Substitutions in a minibinder against the transcriptional regulator MraZ

Target, MraZ from candidate-phyla bacteria: MAEYLSHIKMIIGEYKQRINEKNRIAFPKKFREELGDALIITKGYEGCLVIMSPDQWEKIIADSTSGPFVSGIVRDTSRFLLASASELQLDSQGRFVVPSFLIDYAEIKVEGTFLGLGRWVELWGNDKWELKKKEVEENSSEVGEKLSKISISDNGGKS

Starting binder, 65 residues: SNAALEASPLYPKLARKRAKAAKSGDEEDVFEALDLVDDMEDNDSPEVYKLAMAEMEELTAELDQ

Structure prediction before any mutation:
Amino acid sequence: MAEYLSHIKMIIGEYKQRINEKNRIAFPKKFREELGDALIITKGYEGCLVIMSPDQWEKIIADSTSGPFVSGIVRDTSRFLLASASELQLDSQGRFVVPSFLIDYAEIKVEGTFLGLGRWVELWGNDKWELKKKEVEENSSEVGEKLSKISISDNGGKS
Amino acid sequence: SNAALEASPLYPKLARKRAKAAKSGDEEDVFEALDLVDDMEDNDSPEVYKLAMAEMEELTAELDQ
Repeated sequence: MAEYLSHIKMIIGEYKQRINEKNRIAFPKKFREELGDALIITKGYEGCLVIMSPDQWEKIIADSTSGPFVSGIVRDTSRFLLASASELQLDSQGRFVVPSFLIDYAEIKVEGTFLGLGRWVELWGNDKWELKKKEVEENSSEVGEKLSKISISDNGGKS
Repeated sequence: SNAALEASPLYPKLARKRAKAAKSGDEEDVFEALDLVDDMEDNDSPEVYKLAMAEMEELTAELDQ
């Protein structure tokens, strides 16, 4: 049982954390245990921040930059993700300093909300996440119908 | 050394906040203690800061059990 679960590296859940006056915020311990200490943060498309391991980052970059060259879209995606990217430096308490321009972009004030989304983490200003969360919940039936068209093949997916 | 940490004017307050966090286990109390450690970074030496963080490491490791 434990060996079976150790083959699945998936980060999940929602964690609210306070940010202090020096822009230090704690990365959730469960996410740190799964992703390690070498992390990359950048802008997300919906006014959030994204955090991921270097391995996952390399896969996303490879798909965006070394796959089929799609003119402006691929290049603008790379400029958006790479130009804002930096390494997180976690202290011994698992805290990092959020760069001021990322604080401004995500509108993080007193609290940030971390979302574990399987292969990456998002960090939202809490007020923005509460609004987005309501939107997602109100549209849950529509999302389920769209996903059922993609995932209706069978009940597979168990390890 | 621990002597440097104990000589800091902020150490008595840190010890109280750390003890509160140990008793409660609340993330808010740990957050407040770490805020004080960050003040020690500004107001004391890098050695004092490292020693204070080491005490917080012991606390958070204990709380994880």

The site on MraZ is largely basic and polar. Its strands carry Q17, R18, R24 and R95, its loops carry N20, K22, S92 and Q93, and a helix supplies K29. The starting binder meets most of the basic residues with helix 3, where acidic E28, D35, D38, E41 and D42 lie alongside hydrophobic F31 and L34. From helix 4, binder E57, T60 and D64 reach target S92, Q93 and K29, respectively.

All structures and binding outcomes here are computational estimates, and none has been measured. Each round modifies the parent sequence, meaning the best design so far, and is compared with it.

Round 1. Carrying D38W/E41Y/T60Y, the binder is predicted to bind far more weakly than the starting sequence. Originally, binder D38 forms salt bridges with target R24 and R95, E41 also pairs with R24, and T60 hydrogen-bonds to target Q93. The variant cannot be placed reliably. Losing two charges and adding three bulky rings could both contribute, and none of the substitutions is kept.

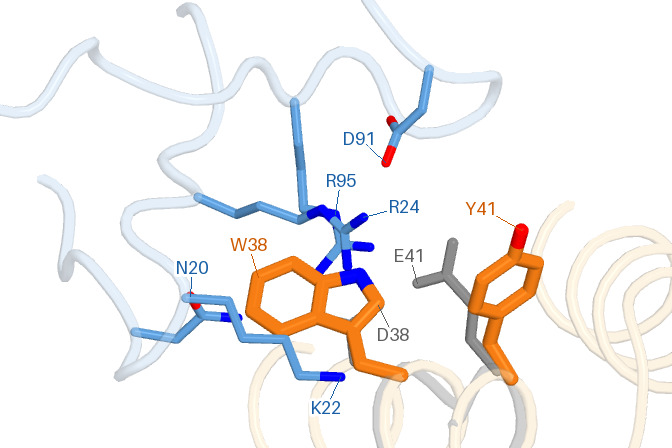
D38W/E41Y laid onto the parent's pose near target N20, K22, R24 and R95, with old side chains gray, new ones orange and target residues blue. Each close-up shows one of several predicted models, with close polar atoms joined by dashes; only those that persist from model to model count as bonds in the text.

Round 2. For E27K/F31Y/L34A, the computed binding outlook is strongly negative. In the parent, F31 rests against target R18 and N20, L34 lies against Q93 and R95, and E27 grazes Q17. No dependable pose emerges. Alanine may leave a gap and lysine may be unwelcome near a basic surface, but the effects cannot be separated.

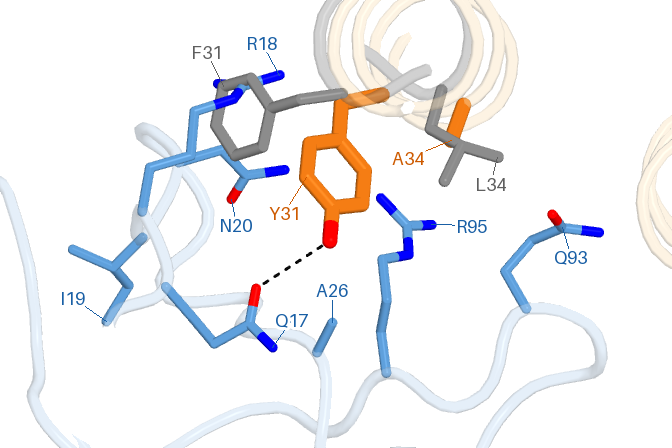
F31Y/L34A with target R18, N20, Q93 and R95.

Round 3. F31Y/M56A/D64R is of interest because it is predicted to impair binding. Besides altering the ring at 31, it trims M56, which only brushes target Q93, and reverses the charge that pairs binder D64 with target K29. Repulsion from that lysine is plausible, although the new contacts are uncertain. The starting sequence remains the parent.

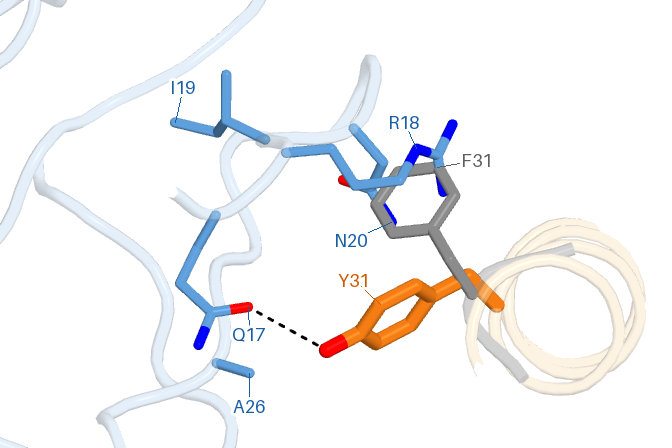
F31Y with target Q17, R18, I19 and N20.

Round 4. Modelling suggests that E57D leaves affinity higher than before. On helix 4, binder E57 hydrogen-bonds to target S92, whereas D57 bonds to both S92 and Q93. The charge is unchanged, so the shorter side chain probably positions its carboxylate better against this loop. E57D enters the parent sequence.

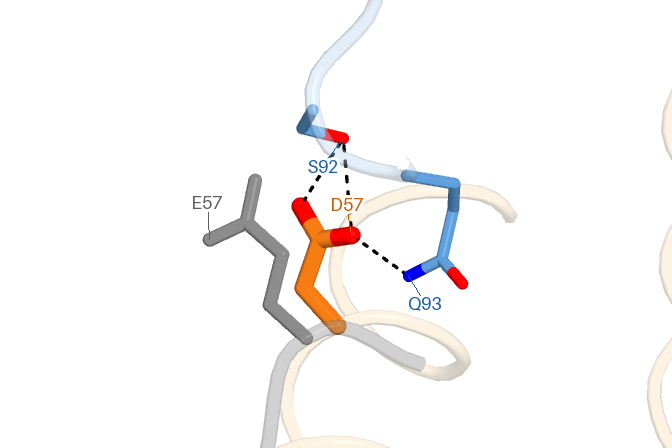
E57D with target S92 and Q93.

Round 5. With D38L, the binder is expected to be much weaker than the parent sequence. Binder D38 bridges target R24 and R95, hydrogen-bonds to N20 and makes a backbone hydrogen bond with K22. Leucine is similar in shape but uncharged, and the variant has no well-defined pose. In this sequence, the arrangement of helix 3 appears to depend on the carboxylate.

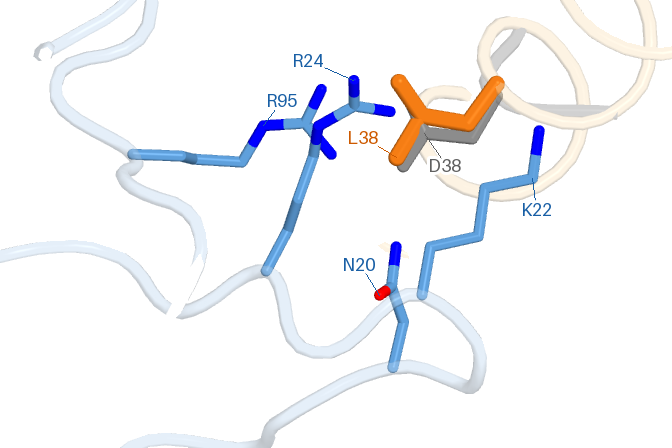
D38L laid onto the parent's pose, with target N20, K22, R24 and R95.

Round 6. The predicted outlook for E28R/L34R/D42P is strongly negative. Binder E28 and D42 pair with target R18 and K22 in the parent, and L34 sits against Q93 and R95. The variant's placement is unresolved. Each new arginine would face a target arginine, and proline may distort helix 3, so any of the three could be costly.

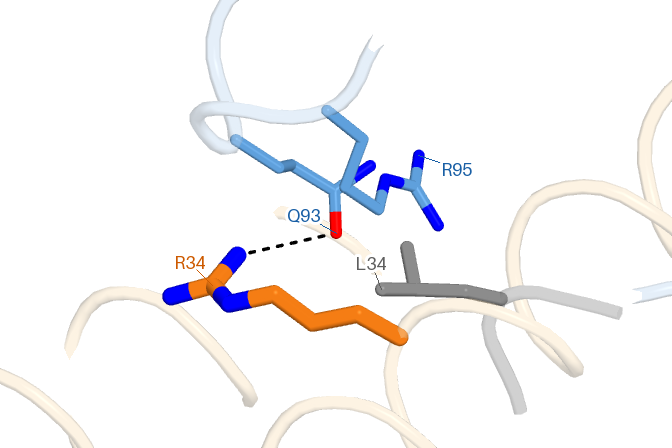
L34R with target Q93 and R95.

Round 7. E28D/V30I/F31Y merits attention because it sharply impairs computed binding. Binder D28 keeps the salt bridge to target R18 but loses the packing of E28, and I30 makes no lasting contact. Y31 lies against R18 alone, where F31 also reaches target I19 and N20. Elsewhere, binder D39 gains a salt bridge to K22 and M53 a backbone hydrogen bond to Q93, while binder L34, E41 and D57 lose contacts with Q93, K22 and S92, respectively. The interface seems to shift unfavorably as a whole.

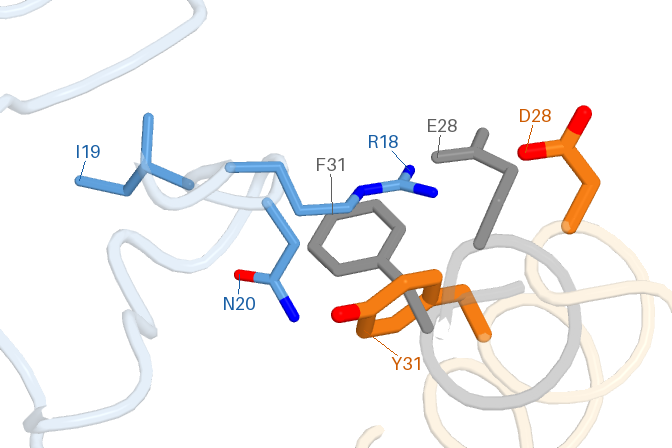
E28D/F31Y with target R18, I19 and N20.

Round 8. Calculations suggest that L34F/D38F/T60S leaves affinity far lower than before. Phenylalanines replace both the leucine beside target Q93 and R95 and the aspartate that pairs with R24 and R95. Serine could in principle keep the threonine's hydrogen bond to Q93. Crowding and lost charge are possible causes, but there is no trustworthy pose to confirm either.

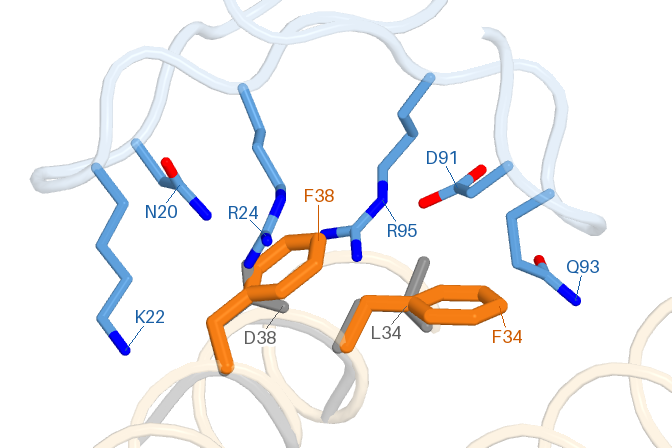
L34F/D38F laid onto the parent's pose, with target N20, R24, Q93 and R95.

Round 9. Carrying D38G, the binder is predicted to be far weaker than the parent sequence. Glycine removes the side chain that engages target N20, R24 and R95, and the variant finds no settled position. Added bulk cannot be the cause here, which points to lost interactions and perhaps a less stable helix.

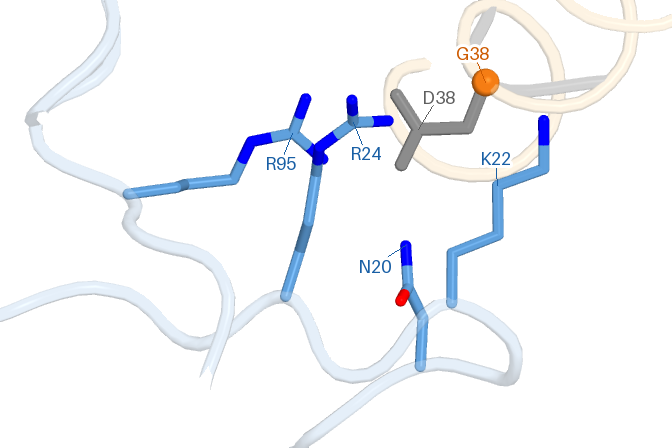
D38G laid onto the parent's pose, with target N20, K22, R24 and R95.

Round 10. For M53K, the modelled binding outlook is negative. Binder M53, on helix 4, lies against target Q93, while K53 makes only glancing contact with D91 and forms no salt bridge. The substitution seems to give up useful packing for a charge that finds no firm partner. M53 stays.

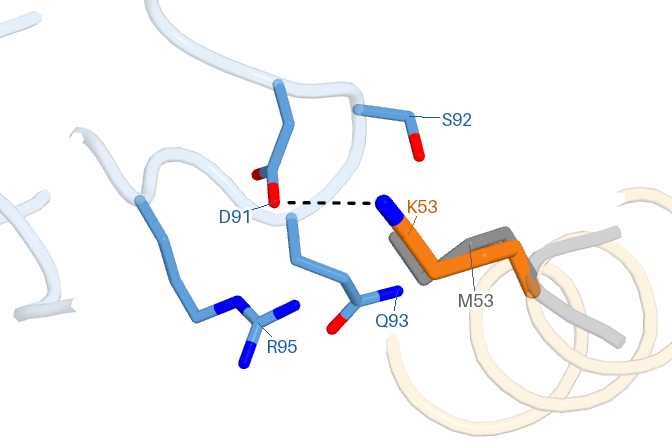
M53K with target D91, S92, Q93 and R95.

Round 11. E28Q/D35E/D57T is worth noting because it lowers predicted affinity. Binder Q28 still lies against target R18, but a hydrogen bond replaces the salt bridge. Position 35 remains marginal to target N20, and T57 preserves the hydrogen bonds to S92 and Q93. The lost negative charges may matter, though no substitution is isolated. The parent sequence still carries only E57D.

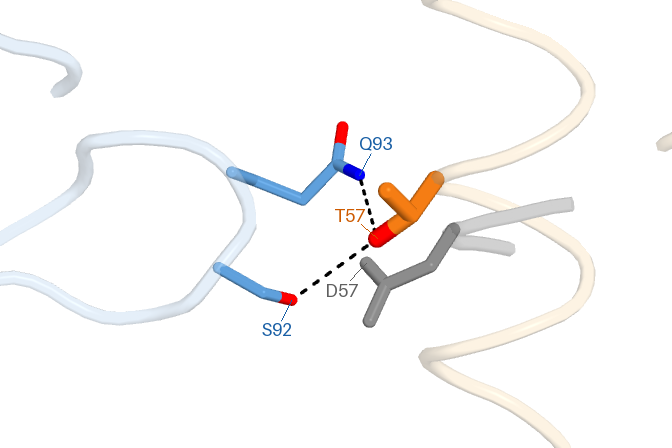
D57T with target S92 and Q93.

Round 12. Modelling suggests that L34E/Y49Q/M53N leaves affinity much lower. In the parent, L34 and M53 both lean on target Q93, L34 also meets R95, and Y49 skims R24 and R95. The variant cannot be docked with confidence. Making these side chains more polar probably removes a packing surface and may loosen the binder's own helices.

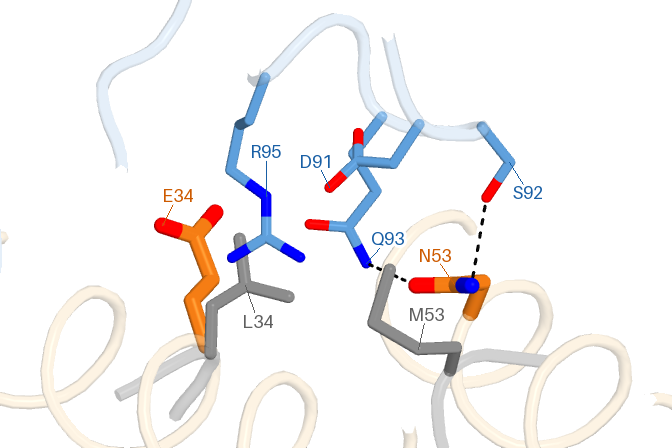
L34E/M53N with target D91, S92, Q93 and R95.

Round 13. With F31Q/L36V/D39E, the binder is expected to be stronger than the parent sequence. The packing of F31 against target R18, I19 and N20 gives way to light contacts from Q31 to R18, A26 and R95. Neither V36 nor E39 consistently touches the target. Binder E27 gains a hydrogen bond to target Q17, and D35 replaces E28 as the salt-bridge partner of R18. Removing the ring may let helix 3 settle differently, but the gain belongs to the set, and all three are carried forward.

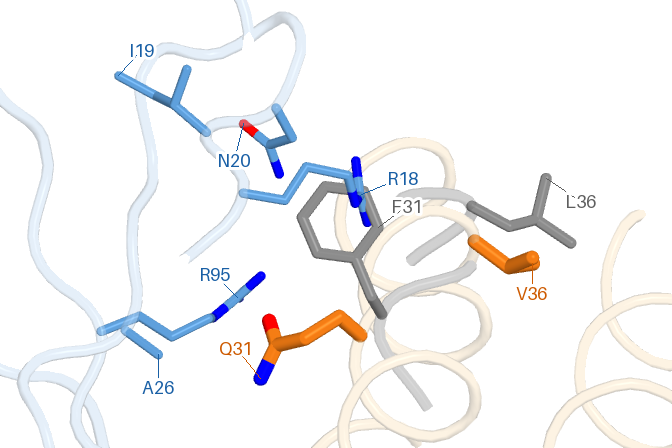
F31Q/L36V with target R18, I19, N20, A26 and R95.

Round 14. The computed outlook for D38I is strongly negative. Binder I38 fits against target N20, R24 and R95, with a backbone hydrogen bond to N20, but lacks the aspartate's salt bridges. Binder E27 loses its bond to Q17, E41 loses its bridge to K22, and D42 approaches the like-charged target E21. The new packing apparently fails to repay these costs.

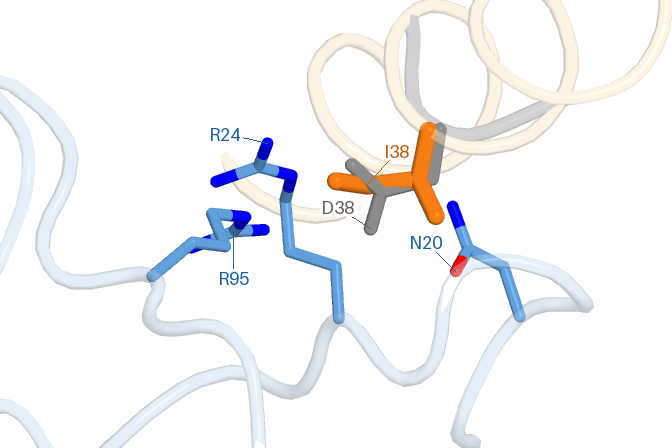
D38I with target N20, R24 and R95, the old binder laid onto the new pose.

Round 15. E39D is informative because it leaves predicted binding about the same. Neither acid at binder position 39 holds a contact with the target here. This reversal suggests that the gain in round 13 comes from F31Q, L36V or both. The parent sequence keeps E39.

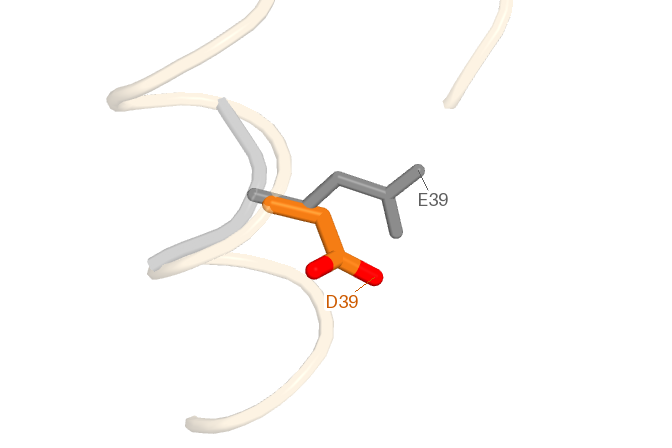
E39D, with no target residue near enough to be drawn.

Round 16. Calculations suggest that T60K leaves affinity lower than before. Binder T60 hydrogen-bonds to target Q93, whereas K60 bonds to the backbone of S92 and brings its positive charge near target R32. The bond from binder E27 to Q17 also disappears. Repulsion and the lost bonds probably outweigh the new one, and T60 stays.

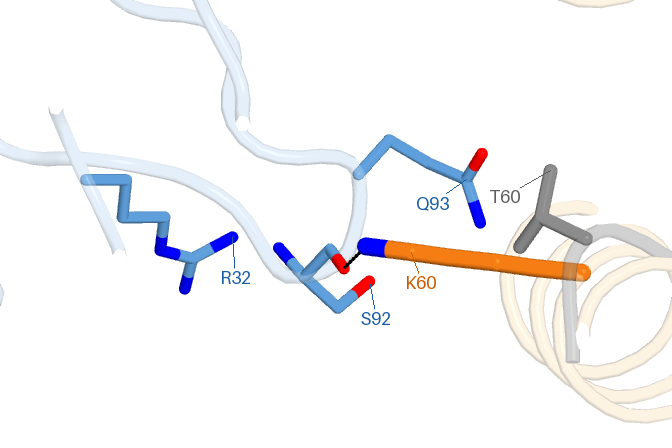
T60K with target R32, S92 and Q93.

Round 17. Carrying Q31H/D38L/E39D, the binder is predicted to be stronger than the parent sequence. Binder H31 replaces light contacts with a hydrogen bond to target Q17. L38 gives up the aspartate's salt bridges and nestles against target R18, N20 and R24, with a backbone hydrogen bond to N20. Binder D39 takes over the R18 salt bridge from D35, and L34 leaves R95. Binder E27 moves from Q17 to pair with K29, though near the acidic target E33. This variant differs from that of round 5 only by H31 and V36, so one or both appear to permit an arrangement that accommodates leucine. All three substitutions are kept.

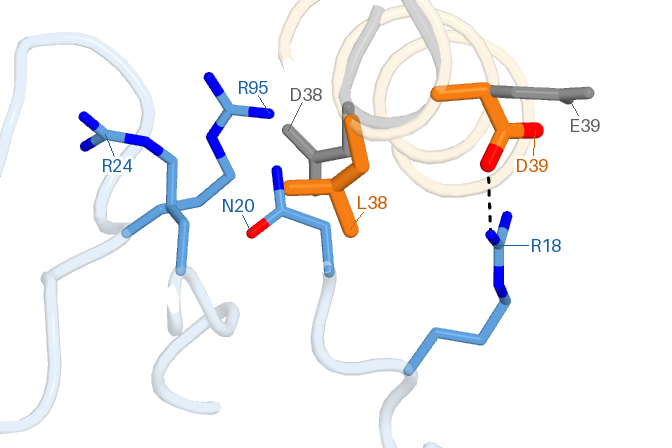
D38L/E39D with target R18, N20, R24 and R95, the old binder laid onto the new pose.

The best design is that of round 17, which amounts to F31H/L36V/D38L/E57D. It has a confidently modelled interface and is predicted to bind far better than the start.

Final sequence: SNAALEASPLYPKLARKRAKAAKSGDEEDVHEALDVVLDMEDNDSPEVYKLAMAEMDELTAELDQ

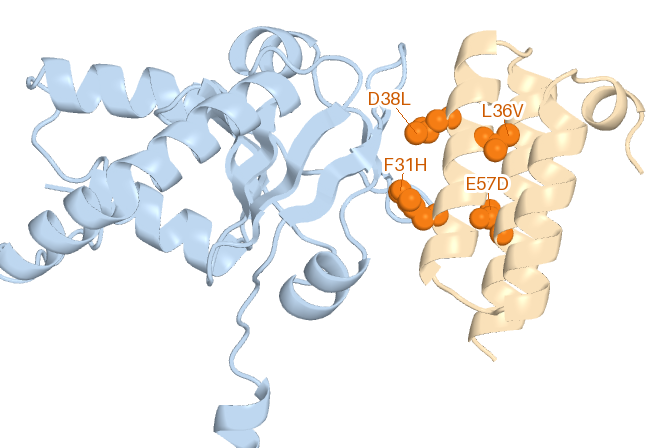
The final complex, with MraZ pale blue, the binder pale orange and the side chains that differ from the start as orange spheres.

The predictions favor an acidic helix 3 facing the target's basic residues, with binder E27, D39 and E41 paired to K29, R18 and R24, and D42 hydrogen-bonded to N20 and the backbone of E21. At the target's S92 and Q93 loop, they favor short hydrogen-bonding side chains, D57 and T60, supported by hydrophobic packing from L34 and M53. Binder Y49 adds hydrogen bonds to target R24 and R95.

At binder position 31, the highest-ranked designs carry glutamine or histidine, although neither is tested alone. Position 38 depends on its surroundings: aspartate is favored over every single replacement tried, and leucine is favored only alongside H31, V36 and D39. The predictions disfavor lysine at 53 or 60. On the less direct evidence of combined substitutions, they also disfavor tyrosine at 31, replacing L34, aromatic rings at 38 and new positive charges facing the target's arginines and lysines.